# Refining a minibinder against the flavin reductase RutF

The target was RutF, a bacterial NADH-FMN oxidoreductase of the flavin reductase (DIM6/NTAB) family.

Target sequence: MSDRFTEYPLDKVHRLFEPGPVVLVSTADEQGRANLMTNGFNMTVRHSSTIALVVGPWDHSFSALRATGECVIGLPGRDILETVVDIGNVSGADTDKWERFGLTPAPAATVRAPLVSECFANVECTVADDRLVGDYDLWLLRIEKAWIDPAAPAASEVHHRGDGTFSTNGDLIDLRRRMTKWEALTRD

Starting binder, 68 residues: SERERAYRKEYLEFSLKAVRRMKRYMGPEDREELDEIEELLIDALASGDVSSEVVREVHRRMFKLVVF

The site on the target centred on a loop bearing P57, W58 and D59 and the helix that followed, bearing H60, F62, R66 and A67. Target residues 88–94 and 133–137 flanked this centre.

The binder's first helix laid Y11, F14, S15 and A18 across the patch formed by the target's P57, W58 and F62, with salt bridges around it. Its third helix brought H59 to the central loop and F63 to the target's N89, V90 and S91. All structures and binding outcomes described here were computed predictions, and none was measured.

## 1. Variant F63Y

Carrying F63Y, the binder was predicted to bind worse than the starting design. In the third helix, tyrosine kept the phenylalanine's contacts with the target's N89, V90 and S91 and added hydrogen bonds to the backbone of G88 and V90. A hydroxyl must shed water to enter an interface, and the new bonds may not have repaid that cost. F63 was retained.

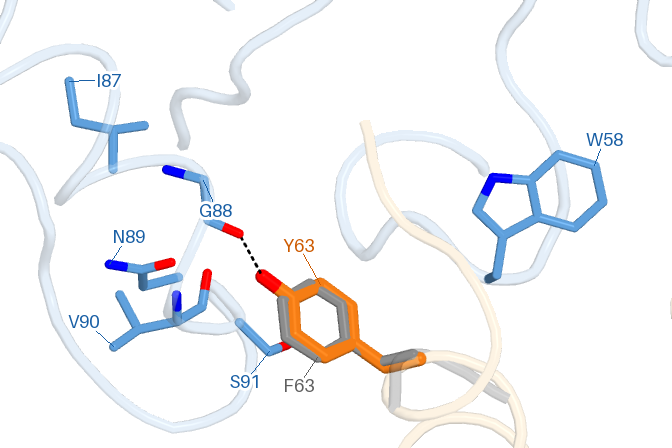
F63Y, with the old side chain in gray, the new one in orange, and target residues including G88, N89, V90 and S91 in blue. Only one of the repeated predictions is pictured each time, with dashes for its possible hydrogen bonds; a bond that most other predictions lack is treated as absent in the text.

## 2. Variant Y7W, A18V

The pair Y7W and A18V, modelled against the target, gave a large loss in affinity. In the first helix, Y7 had rested on the target's A67, and A18 on P57 and W58. The variant could not be placed reliably, so its contacts were unknown. Both mutations added bulk, and valine suits a helix less well than alanine, but neither could be singled out. Both were discarded.

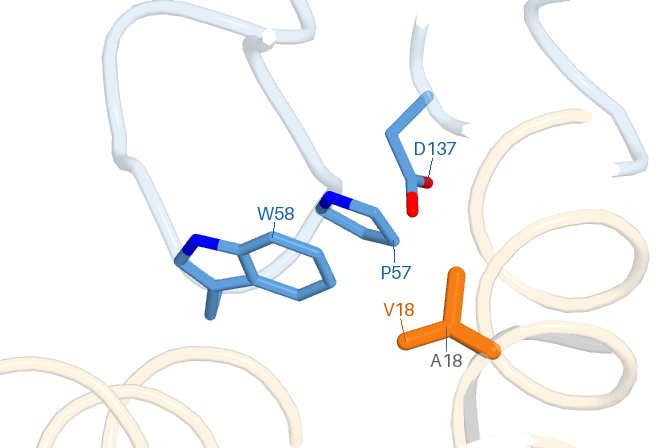
A18V laid onto the earlier design's pose, beside target residues P57, W58 and D137.

## 3. Variant S15L, F63L

The S15L, F63L variant lost a great deal of predicted affinity. The binder's small S15 had sat against the target's P57, while F63 covered N89 to S91. No trustworthy arrangement of the complex emerged. Crowding at position 15 and loss of the flat ring at 63 were both possible causes, and the starting design stood.

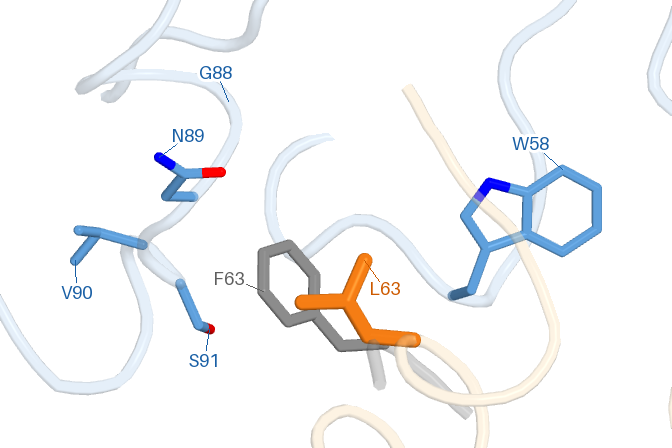
F63L with target residues W58, N89, V90 and S91.

## 4. Variant E10Y

For the E10Y variant, computed affinity fell sharply relative to the starting design. E10, in the first helix, had formed a salt bridge with the target's R66. Tyrosine replaced the negative charge with a large ring, and either change may have mattered, although the modelled complex was too uncertain to show how. E10 stayed.

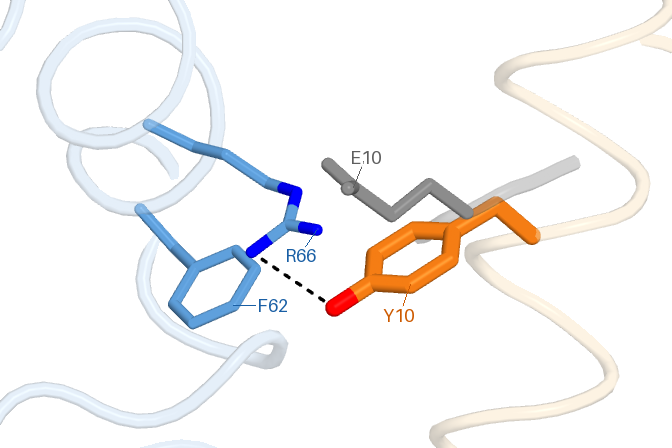
E10Y with target residues F62 and R66.

## 5. Variant Y7L

Prediction placed Y7L above the starting design. Where tyrosine had leaned on the target's A67, leucine only grazed A67 and E30. However, the binder's R3, a helical turn away, gained a hydrogen bond to the backbone of A67. The smaller, helix-favoring leucine may have let this end of the helix settle more comfortably. Y7L was carried forward in the best design so far.

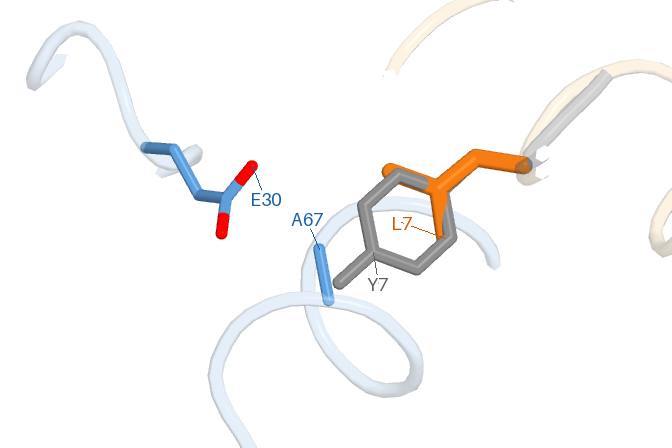
Y7L with target residues E30 and A67.

## 6. Variant R3N, H59T

When R3N and H59T were tried, modelled binding dropped below that of the best design so far. Asparagine gave up R3's salt bridge to the target's E30 and its hydrogen bond to A67. In the third helix, threonine lost H59's hydrogen bonds to the target's W58 backbone and S91, and the binder's F68 also left the target's H160. Both new side chains seemed too short to engage, though their separate costs were unknown. Neither was kept.

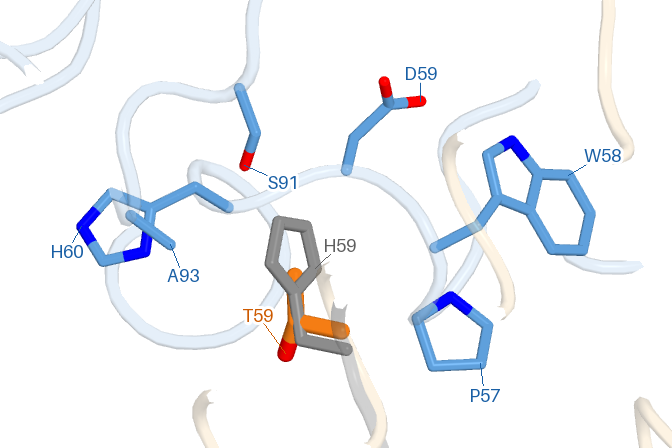
H59T with target residues W58, D59, H60 and S91.

## 7. Variant F14L, F68I

With F14L and F68I, the binder was expected to bind worse than the best design so far. F14 had spanned the target's F62, R66, V133 and G134, whereas leucine reached only F62. At the binder's C-terminus, F68 had touched the target's T38, V85, G88 and H160, whereas isoleucine kept only T38. Extra packing by the binder's E10 and M62 apparently did not make up for the combined loss of aromatic surface. Both phenylalanines remained.

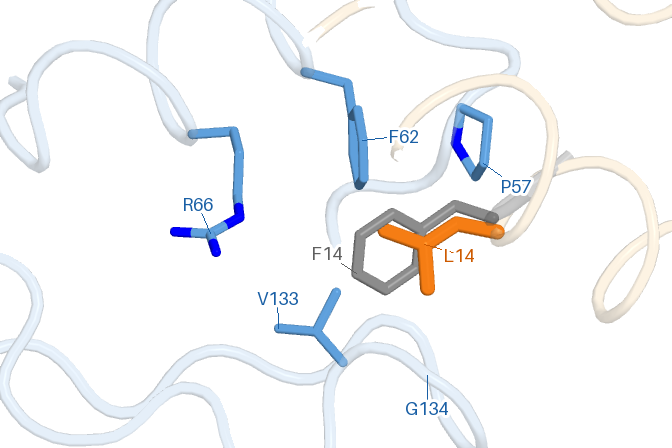
F14L with target residues F62, R66, V133 and G134.

## 8. Variant F63K

Variant F63K showed a loss in computed affinity. Lysine still lay against the target's S91 but no longer against N89 or V90. A broad ring had been exchanged for a flexible chain whose charge found no partner, which plausibly explained the loss. The mutation was set aside.

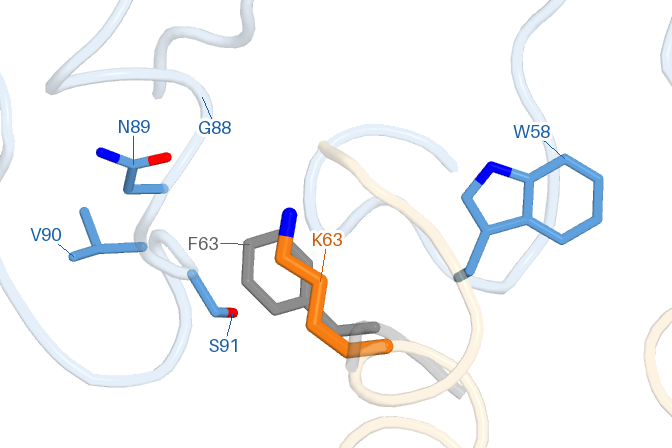
F63K with target residues N89, V90 and S91.

## 9. Variant Y11V

The Y11V variant roughly kept the predicted affinity of the best design so far. In the first helix, tyrosine had contacted the target's P57 and F62 and hydrogen-bonded to the P57 backbone. Valine instead touched F62 and S63. Meanwhile, the binder's E4 gained a hydrogen bond to the target's Q31, and L7 and E10 settled against the target's R66. Gains and losses appeared to cancel, and the best design so far was unchanged.

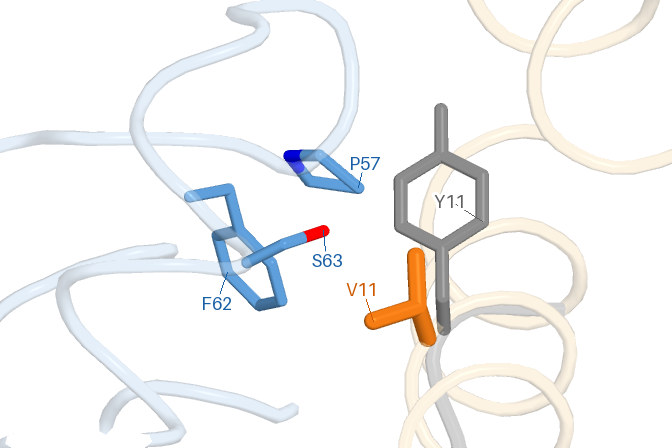
Y11V with target residues P57, F62 and S63.

## 10. Variant E10Q

For E10Q, predicted affinity fell relative to the best design so far. The salt bridge to the target's R66 became a hydrogen bond, and the binder's F68 lost contact with the target's H160. Glutamine is nearly the size of glutamate but neutral, so this result, together with E10Y, suggested that the charge itself mattered. E10 was again retained.

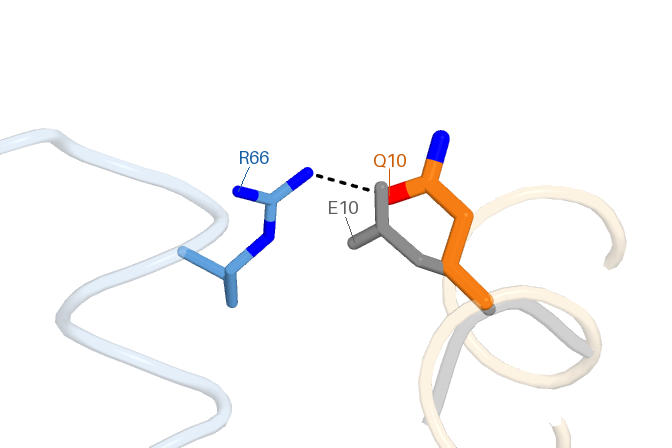
E10Q with target residue R66.

## 11. Variant Y11V, H59Q

Modelling placed the combination of Y11V and H59Q above the best design so far. Valine again contacted the target's F62 and S63. Glutamine exchanged histidine's hydrogen bonds to the target's W58 backbone and S91 for bonds to the P57 backbone and H60. The binder's E4, L7 and F14 also gained contacts with the target's Q31, R66 and P57, respectively.

Since Y11V alone had made little difference, the gain pointed to H59Q, either by itself or in cooperation with valine. Glutamine's long, flexible side chain probably reached partners that threonine could not. Both mutations joined Y7L in the best design so far.

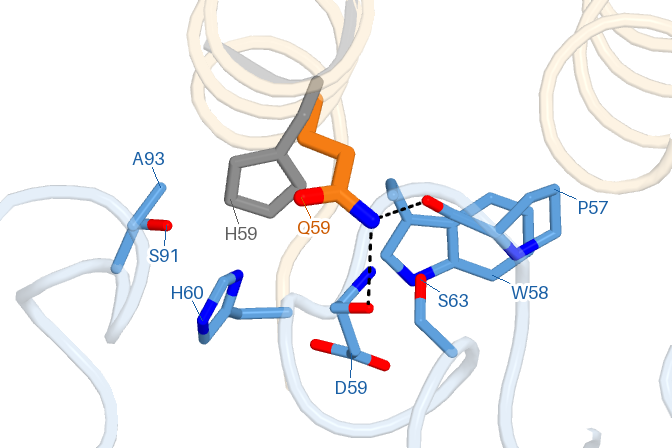
H59Q with target residues P57, W58, H60 and S91.

## 12. Variant F63K, V66T

When F63K and V66T were tried, modelled binding held about steady. Lysine gave up the ring's packing but this time formed a salt bridge with the target's D59, which may have compensated. In the binder's terminal loop, threonine lay against the target's W58 as the similarly shaped valine had. Among other shifts, the binder's Q59 gained contact with W58 and lost its hydrogen bond to H60. Neither mutation was adopted.

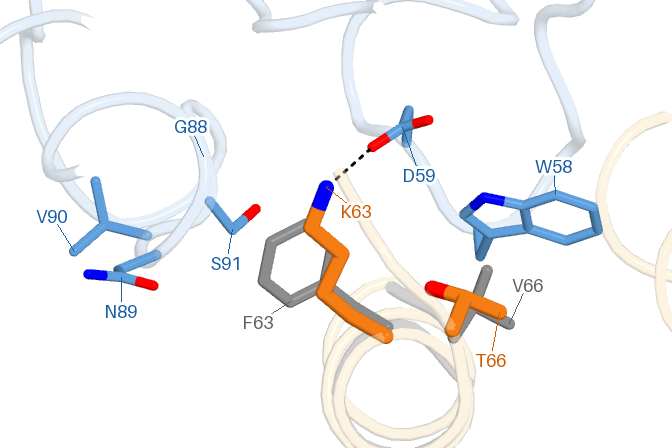
F63K and V66T with target residues W58, D59, N89, V90 and S91.

## 13. Variant F14Y, F63K

Carrying F14Y and F63K, the binder was predicted to bind much like the best design so far. Tyrosine preserved F14's contacts with the target's P57, F62, R66, V133 and G134, and lysine again paired with D59. The binder's E4 and R56 gained salt bridges to the target's R33 and D94, while some first-helix contacts were lost. Charge pairing may have offset the missing packing, but the variant was not carried forward.

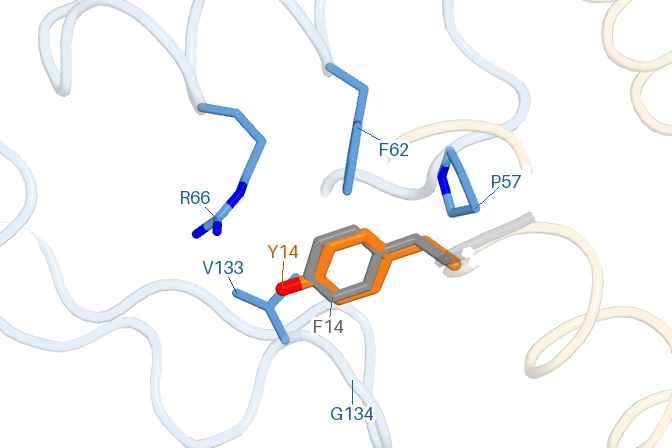
F14Y with target residues P57, F62, R66, V133 and G134.

## 14. Variant S15I

Variant S15I brought a loss in predicted affinity. Isoleucine touched the target's P57 as serine had, but the binder's A18 lost its own contact with P57, and Q59 traded its hydrogen bond to the target's H60 for packing against W58. The bulkier residue may have wedged the first helix away from the loop, a reading compatible with the earlier variant containing S15L. Serine was kept.

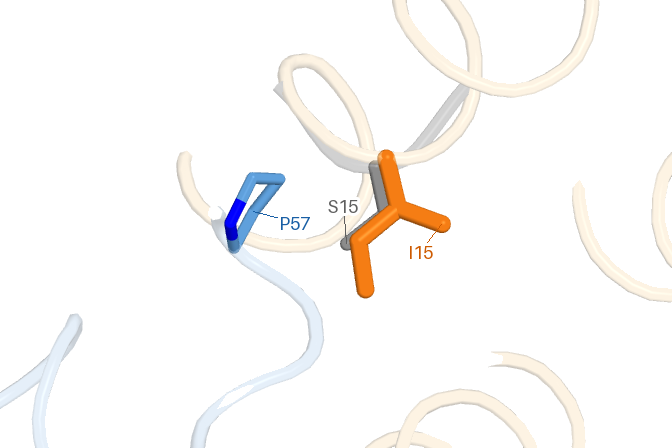
S15I with target residue P57.

## 15. Variant F14Y

Prediction placed F14Y alone about level with the best design so far. The ring covered the same target residues, P57, F62, R66, V133 and G134, and its hydroxyl formed no new hydrogen bond with the target. Either aromatic residue appeared to serve, which also implied that F63K had been roughly neutral in variant 13. F14 stayed.

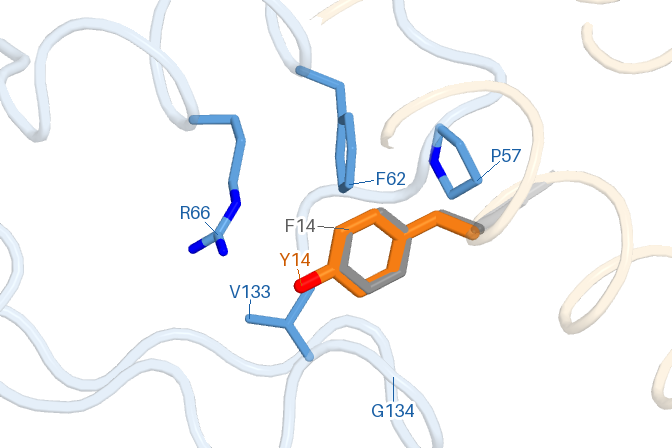
F14Y among target residues P57, F62, R66, V133 and G134.

## The final design and the target's preferences

The best design overall was variant 11, carrying Y7L, Y11V and H59Q. It was predicted to bind better than the starting design, and its interface was modelled with moderate confidence.

Final sequence: SERERALRKEVLEFSLKAVRRMKRYMGPEDREELDEIEELLIDALASGDVSSEVVREVQRRMFKLVVF

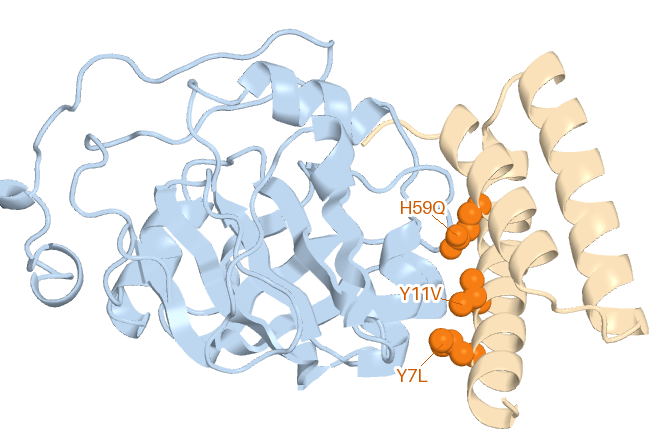
The whole final complex, with the target in pale blue, the binder in pale orange, and side chains that differ from the start as orange spheres.

On the binder's first helix, the predictions favored an aromatic ring at position 14 over the target's F62 and its neighbours, and a negative charge at 10 facing R66. Leucine was preferred to tyrosine at 7, and valine sufficed at 11. Small residues seemed safest at 15 and 18, beside the target's P57, although 18 was never changed alone. The binder's R3, K17, R21 and R60 paired with the target's E30, D135, D137 and D94, but their individual contributions were untested.

On the third helix, the predictions favored glutamine at 59, alongside V11, bonding to the target's P57 backbone and H60. Phenylalanine suited position 63, where lysine was tolerated only in variants that paired it with the target's D59. The binder's M62 and nearby V66 covered the target's W58.

The predictions argued against neutralizing position 10, adding bulk at 15 or placing tyrosine at 63. They also disfavored shortening 3 and 59 together, or removing the rings at 14 and 68 together.